A minibinder against a RING-type domain-containing protein from Dothideomycetes

Target sequence: MDLSLRCNSLKCRQRLADRAVVTTCSHIFCVPCSDALGLSSSANGIRMCPACDAQLANPDDAVVTQLNPTEDYKTSVLSGLSPTIIMECCSRGISFYQYQVTQEIMYHDYMAKNLADRYANLNSQMDNVIKDANSEISGLRDKLERGFANGLKTSCNH

Starting binder sequence: MRKLLKEFYKKLYPTPEEQYEFARRPANYFLDYLIDEDPEYYADPEEQEETRRILTEMQEEALFKD

Co-folded model of the target and the binder:
């Protein structure tokens, strides 16, 4: 089952459909995030990958890619390549997808762990508040009982 | 499948120092995102460093460890 790719800008994470900017550091961004994050062009600077700070020195290091290319395009890019080079291209493409799957799994694993830890901490805080409240109630009841008992003793001296 | 991913990245980053640097970069990005999402929870610098360590280890385990 193929991964549905998402924009690697963590504030975005939009599902990617037609076009995206793909980097040689194995990252992918929607076109709006690519523009906002400076991947489209830099007049004087080396582009930096927003997701990992890799230097994208060459124009080919971040390229607008059609995610659903035509059959004619596939023929054009592969024709003329030796079988060895075609297999290398496949290996690089599969590694890109597995990197994306791995990053998605880690994102969700950490988010789940973080939520579980926050829940446990909140429960501990609630227990402490309840214990403190019960201690105060017990203390106030003791003061009332002592005052009531002292008042009865004074009243009943006979 | 994961074997192919690790073989690919081990060829690119053969030394432990290179592997650490590659893993640390996306971990730093993820930590920056977490701080932006909840500055109060991550206000403590020691918590930030522990989170960075955990995220870096997750990246190293996923990409380089057998």

Every structure and binding outcome described here was predicted by computation, and none was measured.

1. The Y33V candidate was predicted to bind far more weakly than the starting design. Tyr33, in the binder's second helix, had rested against target Leu10 and Lys11, whereas the valine version could not be placed reliably on the target. A short, branched side chain probably lacked the reach of the aromatic ring, and valine is also less suited to a helix. The starting design remained the running best.

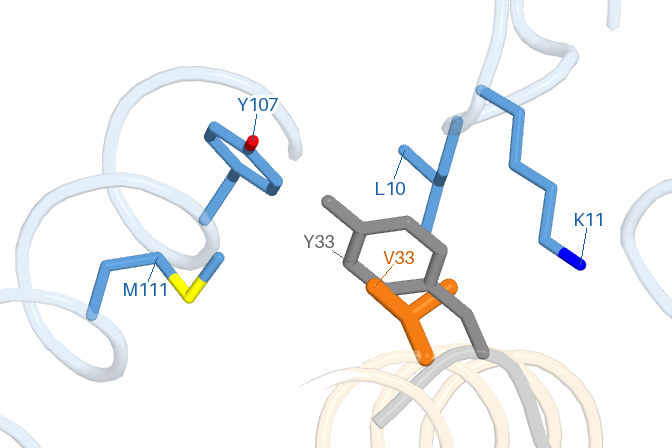
Y33V is shown beside target Leu10, Lys11, Tyr107 and Met111, with the old side chain gray, the new one orange and target residues blue. Dashes in these pictures mark polar contacts in a single prediction; the text counts only contacts that most of the models share.

2. Together, L5I and Y9H in the first helix gave weaker predicted binding and were not kept. Binder Leu5 had lain against target Ser95, Gln98 and Tyr99, while Ile5 met Ile94 and Gln98. Binder Tyr9 had hydrogen-bonded to target Ser26 and leaned on Tyr99, but His9 only grazed the surface. Both positions thus loosened their hold on Tyr99, which may explain the decline, although their effects could not be separated.

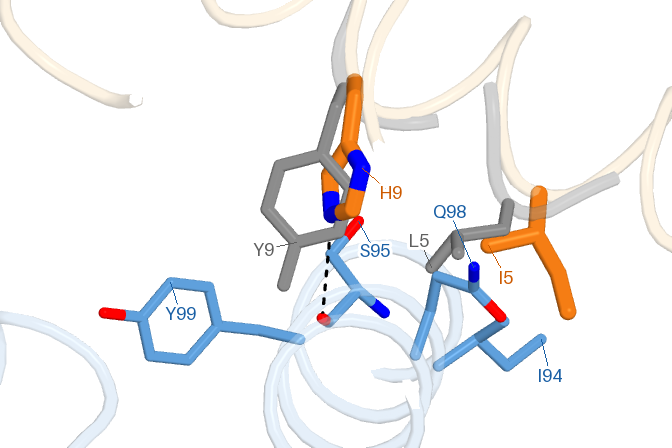
L5I and Y9H are shown near target Ile94, Ser95, Gln98 and Tyr99, with the old binder superposed on the new pose.

3. With L12K and P26L, the binder was predicted to bind more tightly, and this candidate became the running best. Binder Leu12 had made no lasting contact, whereas Lys12 donated a hydrogen bond to the backbone of target Thr24. In the second helix, Pro26 had scarcely reached the target, but Leu26 settled against its Cys52. Binder Phe22 also moved from target Tyr99 to Cys52, and binder Arg25 gained a hydrogen bond to the Cys52 backbone. These additions apparently outweighed a few losses elsewhere, though neither mutation could be credited alone.

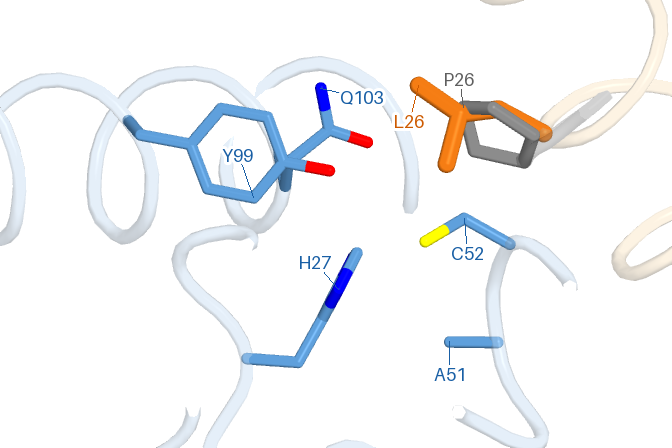
P26L is shown among target His27, Ala51, Cys52, Tyr99 and Gln103.

4. Y9F tightened predicted binding and was carried forward into a new running best. Removing the hydroxyl from binder Tyr9 cost the hydrogen bond to target Ser26, but Phe9 still lay against target Tyr99. Binder Leu26 now also met Tyr99, and binder Leu4 reached target Ser91, while Met1 and Tyr33 of the binder each gave up a contact. The ring therefore seemed to be the useful part of this side chain, perhaps settling better without a polar group to satisfy.

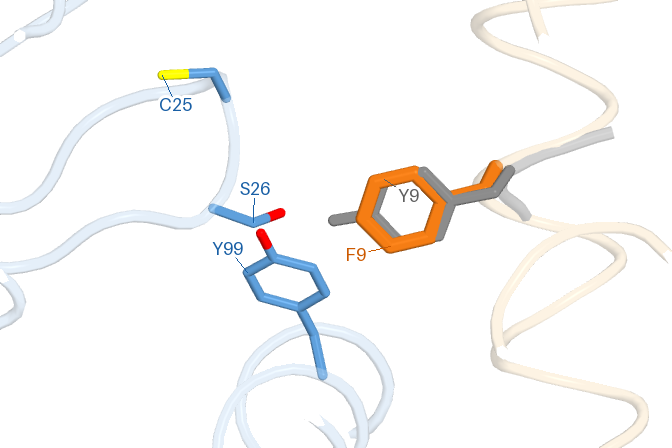
Y9F is shown with target Cys25, Ser26 and Tyr99.

5. The candidate carrying L34F and D38G was expected to bind far more weakly than the running best and was discarded. Binder Leu34 had touched target Tyr110, and Asp38, in the loop after the second helix, had formed a salt bridge with target Arg118. No dependable complex emerged after the change. Glycine removed the charge and may have loosened the loop, while phenylalanine may have crowded Tyr110; either could have been responsible.

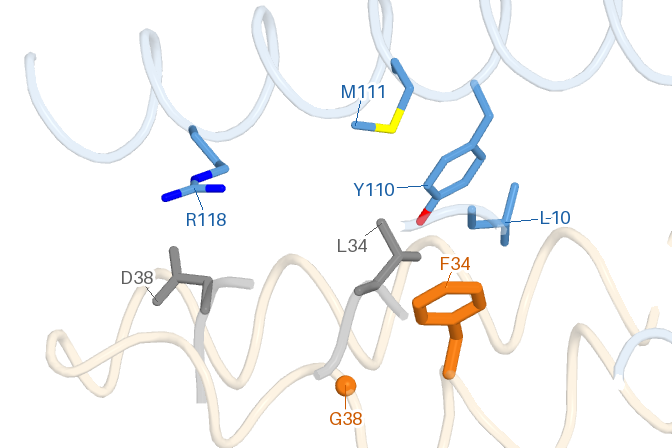
L34F and D38G are superposed on the earlier pose, near target Leu10, Tyr110, Met111 and Arg118.

6. Predicted binding was weaker with L26A, so the leucine was retained. Binder Leu26 had reached target Tyr99, whereas Ala26 merely brushed target Ala51. Contacts shifted elsewhere too, including the loss of the hydrogen bond between binder Tyr42 and target Asn114. Since alanine suits a helix well, the result suggested that the nonpolar bulk of leucine mattered here, beyond any benefit of having replaced proline.

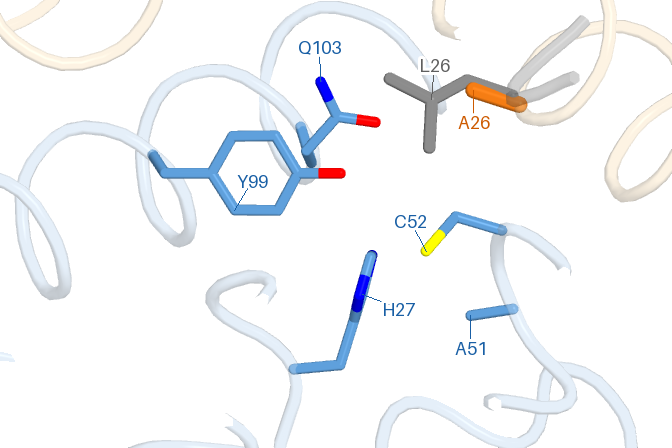
L26A is shown among target His27, Ala51, Cys52, Tyr99 and Gln103.

7. Combining F8L with Q59L produced a candidate predicted to bind far more weakly, and neither mutation was adopted. Binder Phe8 had covered target Ser95. Gln59, in the binder's third helix, had hydrogen-bonded to target Gln103 and rested on Met106. The new binding geometry was too uncertain to interpret. Leucine cannot replace the hydrogen bonding of an amide, which offered one explanation, but this pair alone could not exclude a cost from losing the ring.

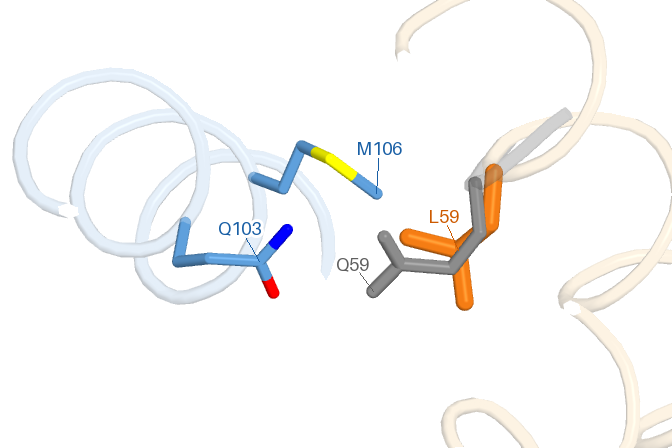
Q59L is superposed on the earlier pose, beside target Gln103 and Met106.

8. F9Q led to far weaker predicted binding, and the running best stood. Where binder Phe9 had pressed against target Tyr99, Gln9 hardly made contact. Binder Leu26 also lost Tyr99, while binder Met1 and Leu4 lost their links to target Gln98 and Ser91, respectively. A flexible, polar amide appeared unable to support this part of the interface. Taken with the tyrosine and histidine candidates, this pointed to a preference for a nonpolar ring at position 9.

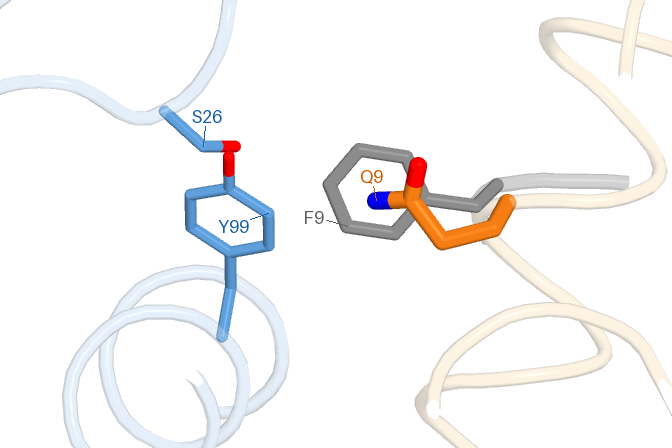
F9Q is shown with target Ser26 and Tyr99.

9. R25W and Y33L, both in the second helix, were together predicted to weaken binding greatly and were dropped. Binder Arg25 had lain along target Cys52 and hydrogen-bonded to its backbone, while binder Tyr33 had covered target Leu10 and Lys11. The candidate found no well-defined position on the target. Losing the ring at position 33 echoed Y33V, but the rigid tryptophan could equally have disrupted the fit near Cys52.

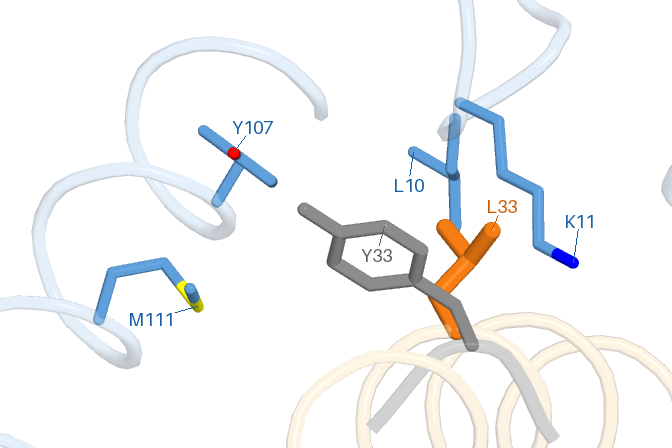
Y33L is superposed on the earlier pose, near target Leu10, Lys11, Tyr107 and Met111.

10. A candidate with L5N and A62F was computed to bind far more weakly and was set aside. Binder Leu5 had nestled against target Gln98 and Tyr99, with a backbone hydrogen bond to Gln98. Ala62, in the binder's third helix, had only skimmed target Thr102 and Met106. The new complex was not modelled with confidence. Asparagine may have been too polar for the leucine's site, or phenylalanine too large for the alanine's.

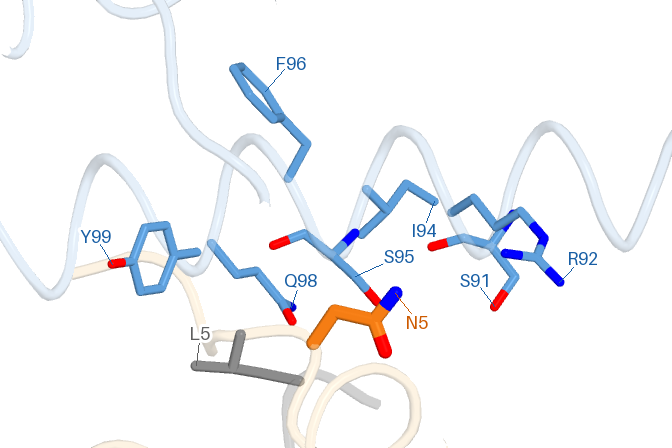
L5N is superposed on the earlier pose, near target residues including Ile94, Ser95, Gln98 and Tyr99.

11. On its own, D38F caused a large drop in predicted binding and was rejected. The carboxylate of binder Asp38 had paired with target Arg118, and with phenylalanine there was no reliable bound arrangement. Although aromatic rings can stack against arginine, this site seemed to need the acidic partner. Loss of that charge might also have been enough to explain the earlier candidate containing D38G.

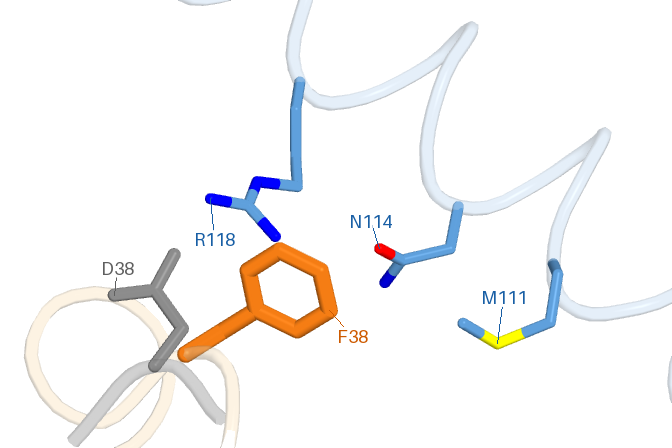
D38F is superposed on the earlier pose, near target Met111, Asn114 and Arg118.

12. The binder was predicted to bind far more weakly with R25I, leaving the running best unchanged. Binder Arg25 had offered target Cys52 both a surface to rest against and a hydrogen bond to its backbone. The isoleucine candidate could not be positioned with any certainty. Its shorter, wholly nonpolar side chain presumably could not fill both roles, and the candidate containing R25W was consistent with a need for a long, flexible donor.

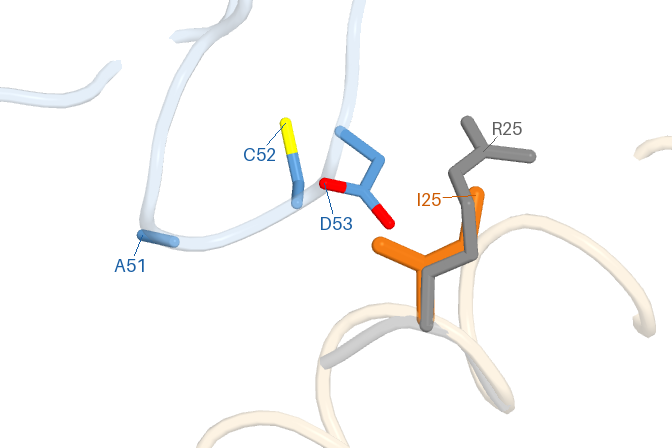
R25I is superposed on the earlier pose, beside target Ala51, Cys52 and Asp53.

13. Y33E made predicted binding far weaker and was not carried forward. Binder Tyr33 had spanned target Leu10 and Lys11, and no trustworthy complex was obtained with glutamate. An acid could in principle pair with Lys11, but binder Asp36 already did so, and a charge would be a poor neighbor for Leu10. Together with the valine and leucine candidates, this suggested that the broad aromatic face of tyrosine was hard to replace.

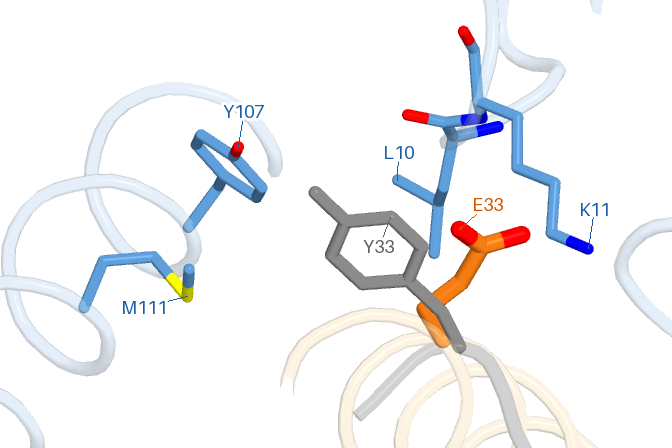
Y33E is superposed on the earlier pose, near target Leu10, Lys11, Tyr107 and Met111.

14. Introducing F30E and M58E gave a candidate expected to bind far more weakly, and both were discarded. Phe30, in the binder's second helix, had sat among target Leu10, Tyr107, Tyr110 and Met111. Met58, in its third helix, had lain against target Met106 and Tyr110. The placement of the mutated binder was unresolved. Burying carboxylates against this largely nonpolar patch would probably be costly, though the share of each mutation was unknown.

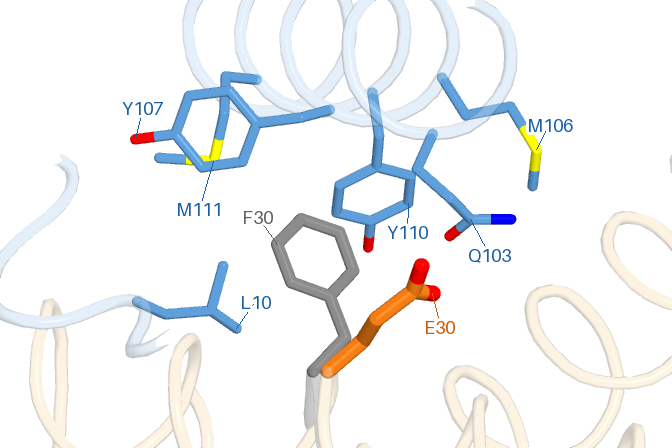
F30E is superposed on the earlier pose, among target residues including Leu10, Tyr107, Tyr110 and Met111.

15. M1L with F8L left predicted binding about the same, and the running best was retained. At the binder's N-terminus, Leu1 rested against target Gln98, where Met1 had made a backbone hydrogen bond. Binder Leu8 covered target Ser95 as Phe8 had. Elsewhere, binder Tyr33 regained target Met111, while binder Leu5 lost its hydrogen bond to Gln98 and binder Leu26 lost target Tyr99. This tolerance of leucine at position 8 made Q59L the likelier cause of the decline in candidate 7, unless M1L compensated here.

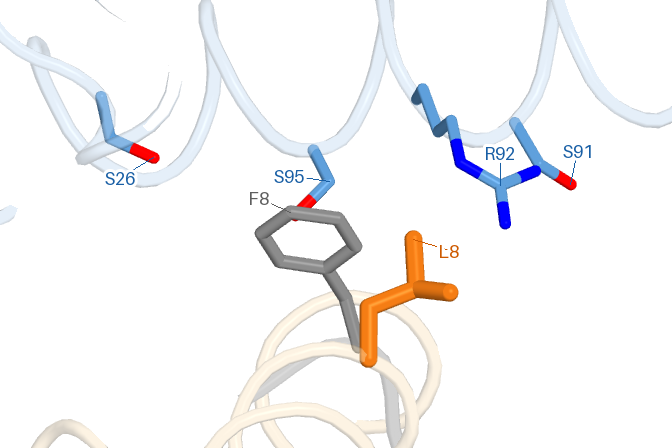
F8L is shown with target Ser26, Ser91, Arg92 and Ser95.

16. Binding was predicted to be far weaker after D36P, which was not kept. Binder Asp36, late in the second helix, had formed a salt bridge with target Lys11, and the proline candidate yielded no convincing complex. Proline removes both the charge and a backbone hydrogen-bond donor, so the lost ion pair, a distorted helix or both may have contributed.

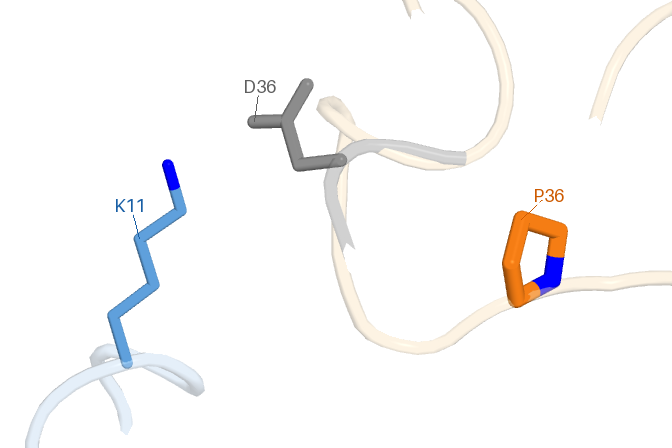
D36P is superposed on the earlier pose, beside target Lys11.

The best design overall was candidate 4, carrying Y9F, L12K and P26L. It was predicted to bind far more tightly than the starting design, and its interface was modelled with confidence.

Final binder sequence: MRKLLKEFFKKKYPTPEEQYEFARRLANYFLDYLIDEDPEYYADPEEQEETRRILTEMQEEALFKD

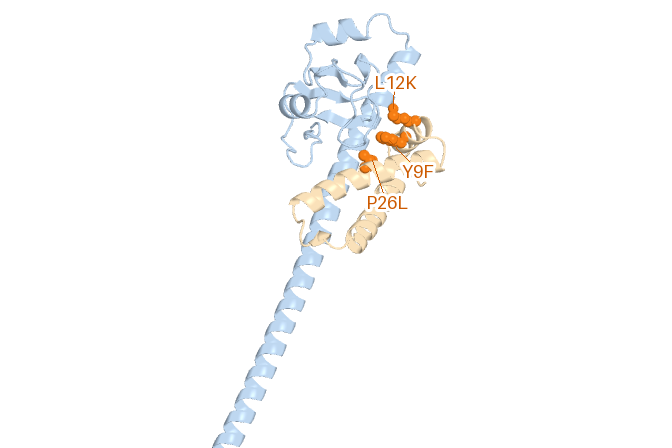
The final complex is shown with the target pale blue, the binder pale orange and the side chains that differ from the start as orange spheres.

For this target, the predictions favored nonpolar coverage of two patches. Around target Tyr99, they preferred phenylalanine at binder position 9 and leucine at 26, accompanied by Leu5 and Leu63. Across target Leu10, Met106, Tyr107, Tyr110 and Met111, the interface relied on an aromatic residue at binder position 33, together with Phe30, Leu34 and Met58. The evidence for binder positions 5, 30, 34 and 58 came only from paired mutations.

Around these patches, the predictions favored specific polar partners: acids at binder positions 36 and 38 facing target Lys11 and Arg118, and arginine at 25 reaching the backbone of target Cys52. Less directly, they supported binder Gln59 opposite target Gln103 and binder Lys12 at the backbone of target Thr24. Binder positions 1 and 8 accepted leucine together. The changes to avoid, on these predictions, were shrinking the side chains at binder positions 26 and 33, putting polar or charged groups on the nonpolar patches, and giving up the salt bridges or the hydrogen bond of Arg25.